The target is the XisI protein from Spirosoma.

Target sequence: MDTVSHYRQLIRHQLTEYASYSVGQPVRDDVVFDSDRDRYMLVSMGWDGLKHIVQPIIRIDIIDEKVWVQEDNTDRSVTDALVAAGIPKQAIVLGFHPEHLRQHTGYAVS

Starting nanobody, numbered sequentially along the chain: QVQLVESGGALVQPGGSLRLSCAASGFLVSEFAVRWYRQAPGKEREWVAGMRPRGRSTSYEDSVKGRFTISRDDARNTVYLQMNSLKPEDTAVYYCNVKDYEDYWGQGTQVTVSS

In silico complex, binder last:
């Protein structure tokens, strides 16, 4: 399995694991995977009383063979989970930071 | 505009309890994940506990499960970490953080567990 195909597998696995915590609840987590364009998302959706919830929790893109974490609104960081699963920090971009803030994180800048 | 201010750290004896506070401004604690981290001298910062938006789930590092509880007060826009059965290895500076911003850490609050 080449490197990018391995990343896709790890990303899909992690997002599926995060979504499993919401089964049977009126606000549920739903995954949206577009492997052709390498766009991966976990969204909370549903009704909390009279409030309609549509909230991105995780958004991950693969761009130029790097894993871009565009949103990480989780109780235990999905970024940390990806590193623990074997994605090197040099292959991960913290896309929720503007570029000038990425230089000192230990992750890739772009 | 995001600001998080930790407080409540103290010197306590083993077996004691503390409640840490994380007062937030610039965002609503109910709408974003808030996480507690700690860092002992000479060690890397480690994740301790976290809470998803609207308190939908909480998670804890294995060594603190059953002893620490994360909670929030939306009226005060504040997140808490209740720490019970404290041990010397819990000694650290404790930080709260939103969106795991590795370069946006405040001064934190010192917890020292010593007899």
């Amino acid at each position: 399995m080449d490197t990018v195909s391995h990343y896709r597998q790890l990303i899909r696995h992690q997002l599926t694991e995060y979504a499993s915590y919401s089964v049977g609840q009126p606000v549920r987590d739903d995954v949206v995977f577009d492997s052709d364009r390498d766009r991966y998302m976990l969204v909370s959706m549903g009704w909390d009383g009279l409030k309609h919830i549509v909230q991105p929790i995780i958004r991950i893109d693969i761009i130029d063979e790097k894993v871009w974490v565009q949103e990480d609104n989780t109780d235990r960081s999905v970024t940390d989970a990806l590193v623990a699963a074997g994605i090197p920090k040099q292959a991960i971009v913290l896309g929720f930071h503007p570029e000038h803030l990425r230089q000192h994180t230990g992750y890739a800048v772009s | 505009q995001v600001q998080l201010v930790e407080s409540g750290g103290a010197l306590v004896q083993p077996g004691g309890s503390l409640r840490l506070s994380c007062a937030a401004s610039g965002f609503l604690v109910s709408e974003f994940a808030v996480r507690w981290y700690r860092q002992a001298p000479g060690k890397e910062r480690e994740w301790v506990a976290g809470m998803r938006p609207r308190g939908r789930s909480t998670s804890y590092e294995d060594s603190v499960k059953g002893r620490f509880t994360i909670s929030r007060d939306d009226a005060r826009n504040t997140v808490y970490l209740q720490m019970n059965s404290l041990k010397p290895e819990d000694t650290a500076v404790y930080y709260c953080n939103v969106k795991d911003y590795e370069d946006y850490w405040g001064q934190g609050t010192q917890v020292t567990v010593s007899s």

Every structure and every effect on binding here is a computed estimate, and none has been measured.

## Mutant 1

With p.Gly50Asn, p.Arg52Thr, p.Ser57Pro and p.Tyr101Thr, predicted affinity is far lower than for the parent, the starting design. No reliable complex emerges. In the parent's CDR2, Arg52 forms a salt bridge with target Asp29 and a hydrogen bond with target Ser44, while Ser57 bonds to target Asp75. Threonine lacks arginine's reach and charge, and proline has no hydroxyl, so this acidic patch probably loses its partners.

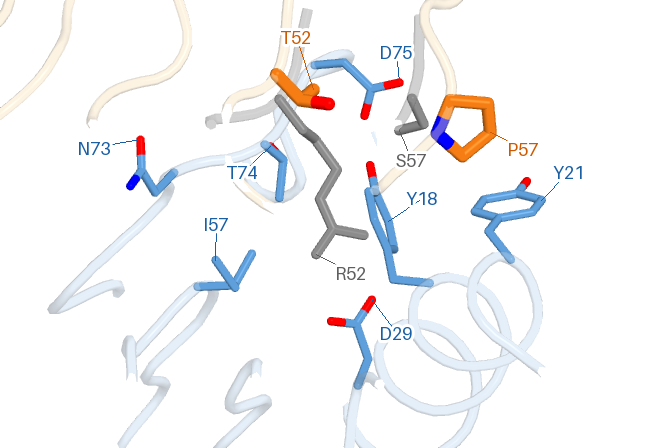
p.Arg52Thr and p.Ser57Pro on the parent's pose near target Asp29 and Asp75, with old side chains gray, new ones orange and target residues blue. Dashes in these pictures mark polar contacts in a single prediction; the text follows the consensus of the predictions, so the two can differ.

## Mutant 2

The combination p.Arg35His, p.Gly50Tyr, p.Met51His and p.Arg52Lys is predicted to bind much worse, and its placement is uncertain. The parent's Arg35, in CDR1, pairs with target Asp72 and hydrogen-bonds to the backbone of target Asp72 and Thr74. Histidine is shorter and mostly neutral, so it is unlikely to reproduce that network. Keeping a positive charge at binder position 52 does not rescue the combination.

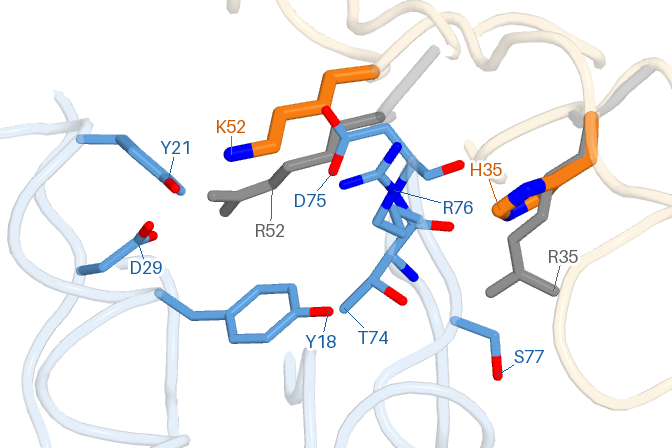
p.Arg52Lys and p.Arg35His laid onto the parent's pose, near target Asp29, Thr74 and Asp75.

## Mutant 3

Here p.Gly50Ala and p.Arg56His give a far lower predicted affinity. No dependable pose remains, although the parent's Gly50 only grazes target Asp75 and its Arg56 only grazes target Val27. Lost contacts explain little. Position 50 may have no room for even a methyl group, but neither edit is tested alone.

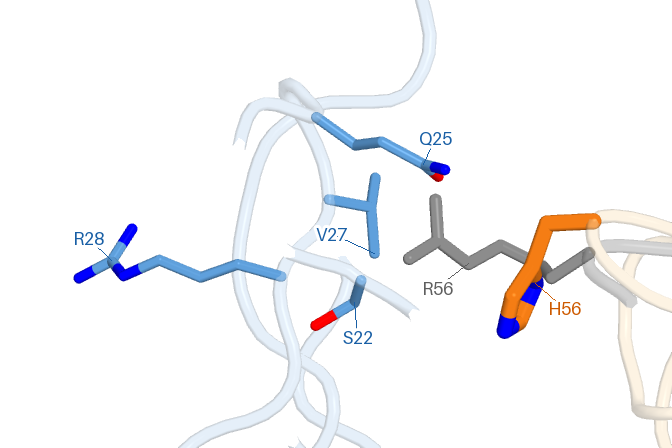
p.Arg56His laid onto the parent's pose, beside target Val27 and Arg28.

## Mutant 4

A mutant carrying p.Phe32His, p.Ala33Asn, p.Arg35Tyr and p.Arg52Asn is predicted to bind far worse. It has no settled position on the target. The parent's Ala33 fits against target Asn73 and Thr74, and its Arg35 and Arg52 engage the same loop. The replacements can form hydrogen bonds, but probably cannot supply the positive charge that the nearby target aspartates favor.

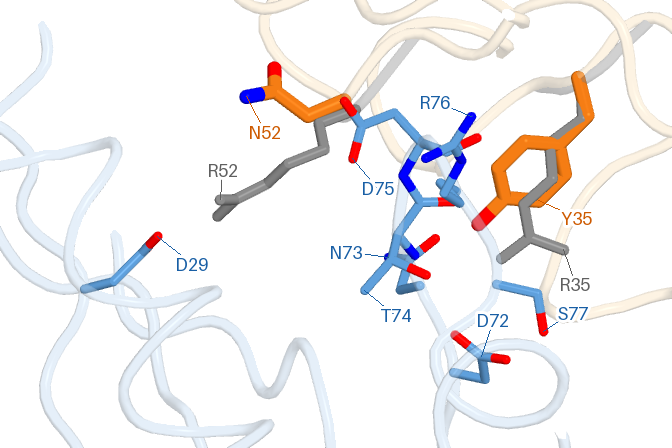
p.Arg35Tyr and p.Arg52Asn laid onto the parent's pose, around target Asp29, Asp72 and Asp75.

## Mutant 5

Pairing p.Ala33His with p.Asp100Met lowers predicted affinity sharply, leaving no trustworthy pose. The parent's Asp100, in CDR3, lies close to the like charges of target Asp72 and Asp80, but also hydrogen-bonds to target Ser77. Methionine removes both the repulsion and the bond. Meanwhile, a histidine ring may be too large for alanine's place against target Asn73 and Thr74.

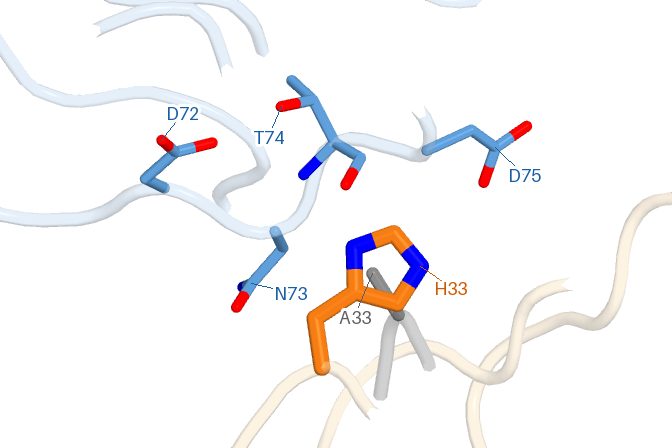
p.Ala33His beside target Asn73 and Thr74.

## Mutant 6

After p.Arg35Asn, p.Arg52Tyr and p.Asp103His, predicted affinity is much lower and the docking is unreliable. The parent's Asp103 hardly reaches target Leu101, so it has little contact to lose. The likelier cost is removing the arginines that pair with target Asp72 and Asp29.

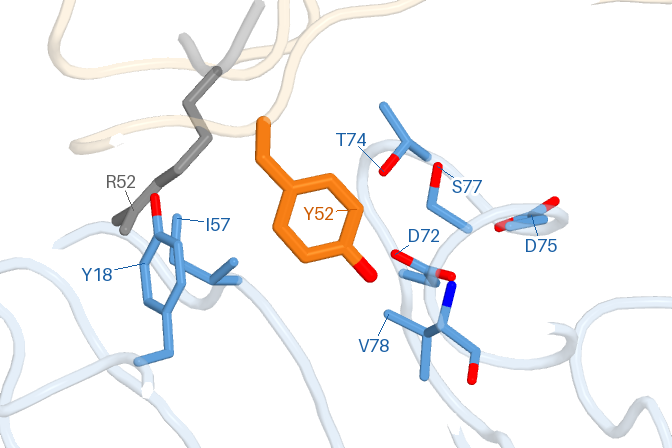
p.Arg52Tyr near target Ile57, Thr74 and Asp75.

## Mutant 7

The edits p.Ala33His, p.Asp100Leu and p.Tyr101Asn yield a design predicted to bind far worse, with no credible pose. Asparagine gives up the ring that the parent's Tyr101 rests against target His97. As in mutant 5, histidine at binder position 33 accompanies a hydrophobic residue at 100, so crowding and loss of the bond to target Ser77 cannot be told apart.

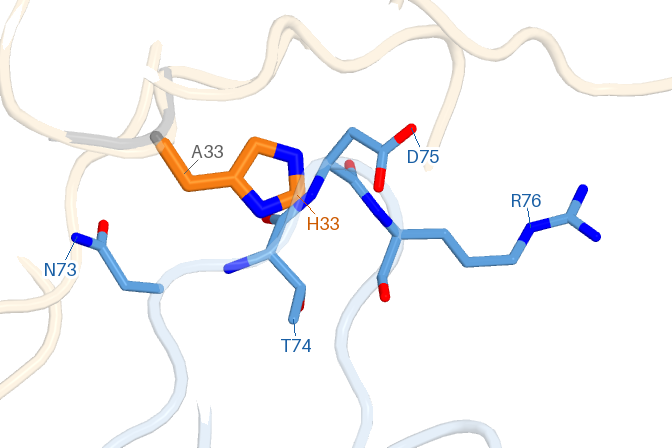
p.Ala33His laid onto the parent's pose, next to target Asn73, Thr74 and Asp75.

## Mutant 8

With p.Glu31Asp, p.Met51Val, p.Glu102Tyr and p.Asp103Ile, predicted affinity is higher. In CDR3, acidic residues that scarcely met the target give way to Tyr102, which lies against target Leu94, and Ile103, which contacts target Leu101 and Thr105. Covering these leucines with nonpolar surface plausibly accounts for the gain, though no edit is isolated.

The backbone hydrogen bond at binder position 31 moves from target Gln55 to Asn73, and the binder's Val51 stays as marginal as the methionine was. This mutant becomes the parent, with all its edits.

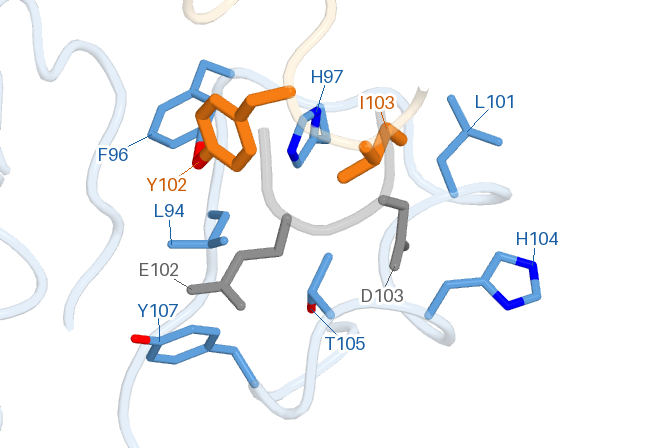
p.Asp103Ile and p.Glu102Tyr near target Leu94, Leu101 and Thr105.

## Mutant 9

Adding p.Arg56Tyr and p.Lys99His gives a design predicted to bind better. The binder's Tyr56 keeps arginine's contact with target Val27 and adds a hydrogen bond to target Asp48. Its His99 trades lysine's salt bridge with target Glu71 for a hydrogen bond, and also nestles against target Asp72, Asn73 and Phe96. Rings that combine packing with a polar group seem to suit both sites. Both edits are carried forward.

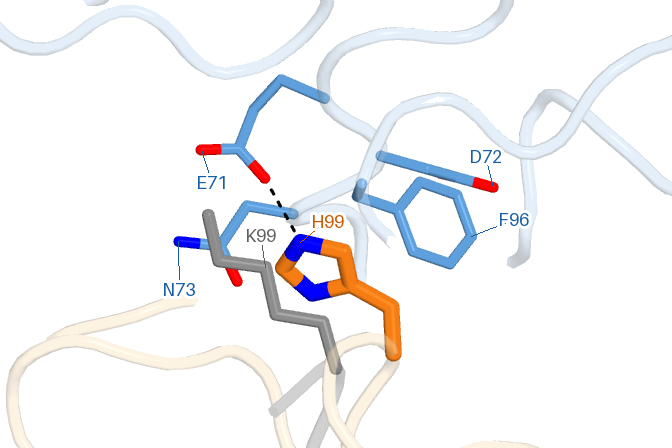
p.Lys99His among target Glu71, Asp72, Asn73 and Phe96.

## Mutant 10

Predicted affinity falls steeply with p.Arg35Phe, p.Gly50Leu and p.Ile103Leu, and the complex can no longer be modelled with confidence. Phenylalanine offers none of Arg35's polar bonds to target Asp72 and Thr74, while leucine at binder position 50 may crowd target Asp75. Either seems a likelier cause than the conservative swap beside target Leu101. The parent stays.

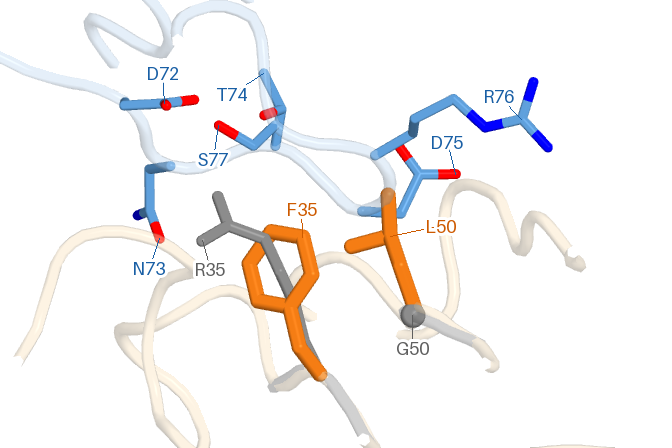
p.Arg35Phe and p.Gly50Leu laid onto the parent's pose, along the target stretch from Asp72 to Ser77.

## Mutant 11

With p.Ser57Arg and p.Thr58Ile, predicted affinity is essentially unchanged. The binder's Arg57 gives up serine's bond to target Asp75. It instead reaches target Ser22, forms a salt bridge with target Asp29, and hydrogen-bonds to target Gln25 and the Val27 backbone. The binder's Ile58 remains peripheral, and its Ser59 loses packing and a backbone bond with target Asp75. Gains and losses may cancel, and the parent is retained.

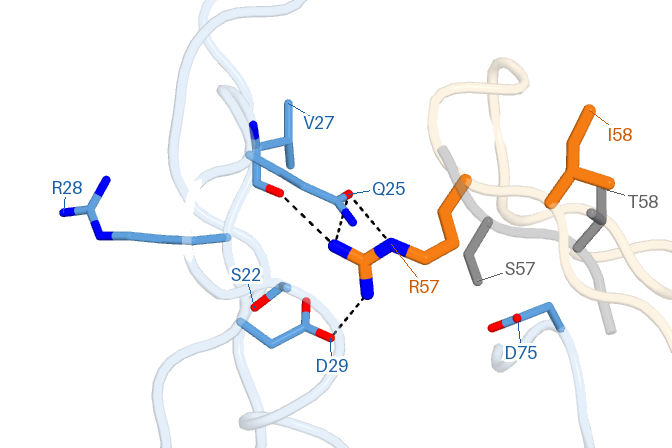
p.Ser57Arg and p.Thr58Ile near target Gln25, Val27, Asp29 and Asp75.

## Mutant 12

Combining p.Val29Ser, p.Phe32Lys and p.Ser57Arg raises predicted affinity. The binder's Arg57 makes the same contacts as in mutant 11, and its Arg52 again gains a salt bridge to target Asp75. Its framework Trp47 also settles against that aspartate, and its Asp31 adds a backbone bond to target Gln55.

Binder position 29 has no steady contact before or after, and position 32 still only brushes target Asn73. Direct contacts at the edited positions therefore do not explain the advantage over mutant 11. This mutant becomes the parent.

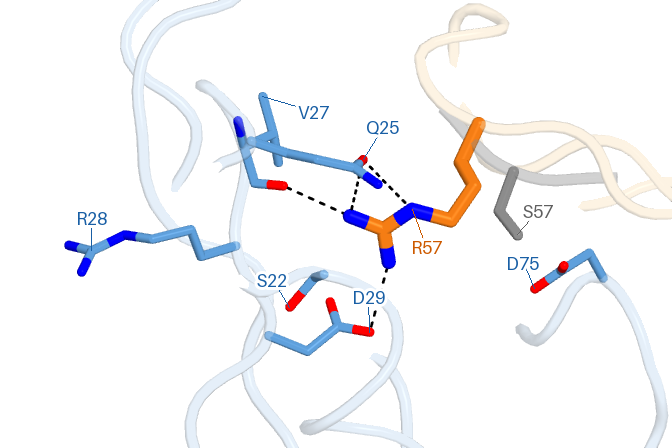
p.Ser57Arg near target Ser22, Gln25, Val27 and Asp29.

## Mutant 13

The pair p.Arg57Ile and p.Ser59Tyr is predicted to bind worse. Isoleucine cannot keep arginine's polar bonds with target Gln25, Val27 and Asp29. The binder's Tyr59 finds packing on target Tyr21 and Arg76 but loses serine's hydrogen bond to target Asp75, and its Arg52 loses the salt bridge there. The added packing apparently does not repay these losses, so neither edit is kept.

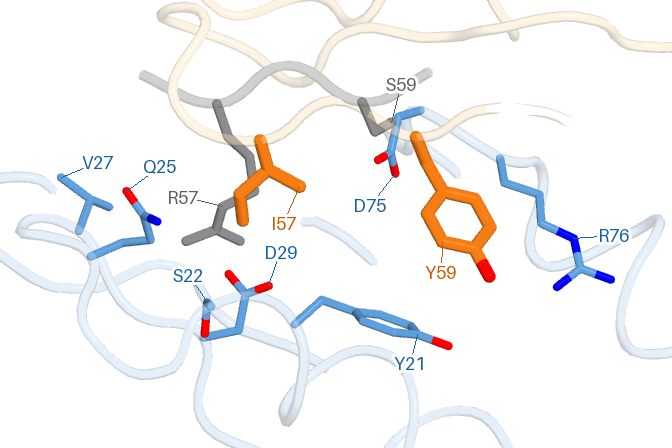
p.Arg57Ile and p.Ser59Tyr near target Tyr21, Asp29, Asp75 and Arg76.

## Mutant 14

For p.Ala33Leu with p.Ser59Asp, predicted affinity is far lower. The binder's Leu33 keeps alanine's contacts and extends to target Asp75, but its Arg35 loses the salt bridge to target Asp72 and a hydrogen bond to target Thr74. The larger side chain may be displacing that arginine. The binder's Asp59 also puts a negative charge beside target Asp75, where serine made a hydrogen bond. Both edits are dropped.

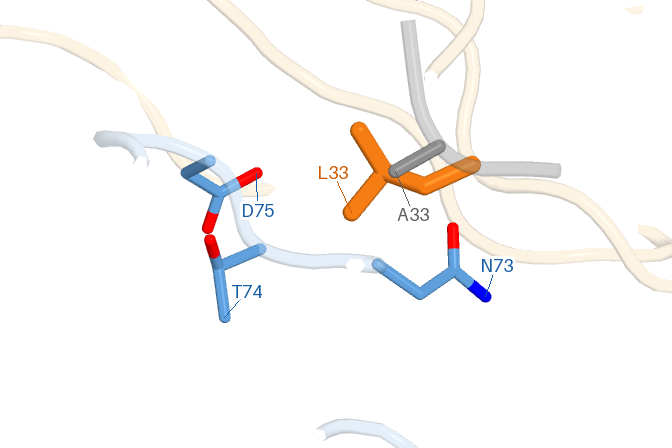
p.Ala33Leu against target Asn73, Thr74 and Asp75.

## Mutant 15

With p.Val51Met, p.Tyr56Leu, p.His99Lys and p.Ile103Asp, the design is predicted to bind worse. The binder's Leu56 still touches target Val27 but lacks the hydroxyl that, in this parent, bonds to target Ser44. Its Lys99 keeps the packing but loses histidine's hydrogen bonds to target Glu71 and the Asp72 backbone. Its Asp103 bonds to target His97 while letting go of target Leu101 and Thr105. These losses fit the earlier gains at the same positions, though their shares are unknown. The parent stays.

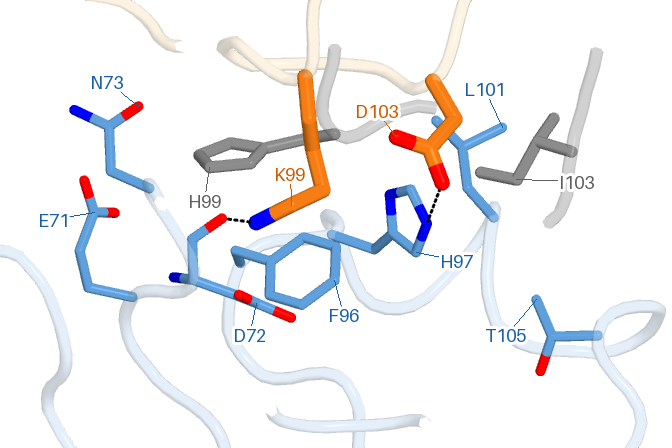
p.His99Lys and p.Ile103Asp near target Glu71, Phe96, His97 and Leu101.

## Mutant 16

Together, p.Gly50Val, p.Pro53Asp, p.Ser59Ile and p.Tyr102His give a much lower predicted affinity and no convincing pose. In the parent, Pro53 rests on target Gln55 and Ser59 bonds to target Asp75. Its Tyr102 bonds to target Asp80 while lying against target Leu94 and Tyr107. All these contacts are put at risk, and, as with every mutant that replaces Gly50, crowding is another possible cause.

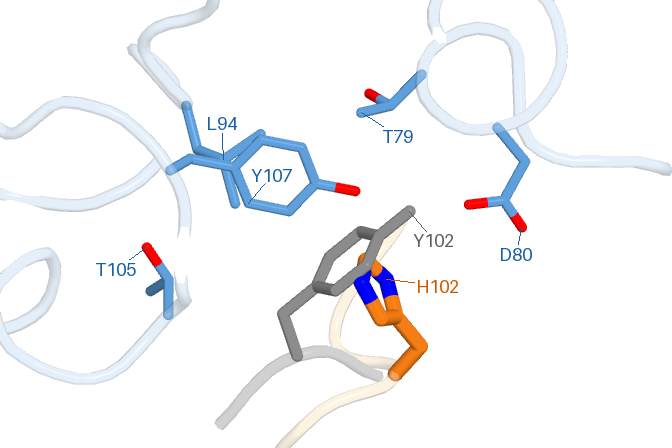
p.Tyr102His near target Asp80, Leu94 and Tyr107.

## Overall best design

Mutant 12 is the best design, with a confidently modelled interface and a predicted affinity far higher than at the start. It carries p.Val29Ser, p.Glu31Asp, p.Phe32Lys, p.Met51Val, p.Arg56Tyr, p.Ser57Arg, p.Lys99His, p.Glu102Tyr and p.Asp103Ile.

Its sequence is: QVQLVESGGALVQPGGSLRLSCAASGFLSSDKAVRWYRQAPGKEREWVAGVRPRGYRTSYEDSVKGRFTISRDDARNTVYLQMNSLKPEDTAVYYCNVHDYYIYWGQGTQVTVSS

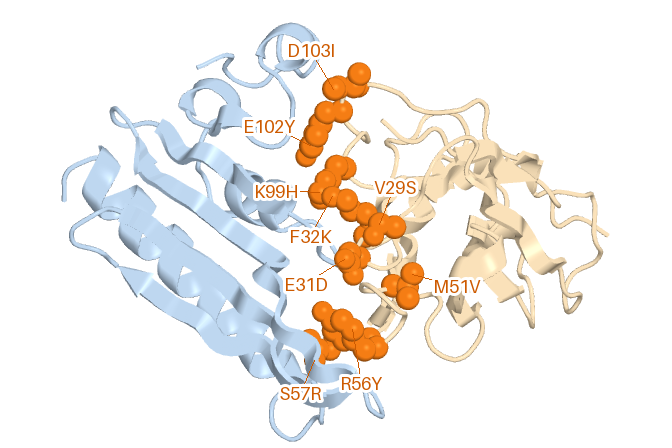
The whole final complex, with the target pale blue, the binder pale orange and the side chains that differ from the start as orange spheres.

## What the target wants

The predictions favor long, positively charged hydrogen-bond donors around target Asp29, Asp72 and Asp75. The binder's Arg35 and Arg52 form this core, and Arg57 extends it, though without a gain in every background. Close to the target's Asn73 to Asp75 loop, they favor small binder residues: Ala33, Gly50 and the hydrogen-bonding Ser59.

Further out, the predictions favor polar rings and nonpolar packing. The binder's Tyr56 suits target Val27 and Ser44, and its His99 suits target Glu71 and Phe96. Its Tyr102 and Ile103 cover target Leu94 and Leu101.

They argue against replacing Arg35 or Arg52, enlarging binder positions 33 or 50, placing an acid beside target Asp75, or returning charge to binder position 103. Because every mutant combines several edits, these preferences are inferred from recurring patterns and modelled contacts.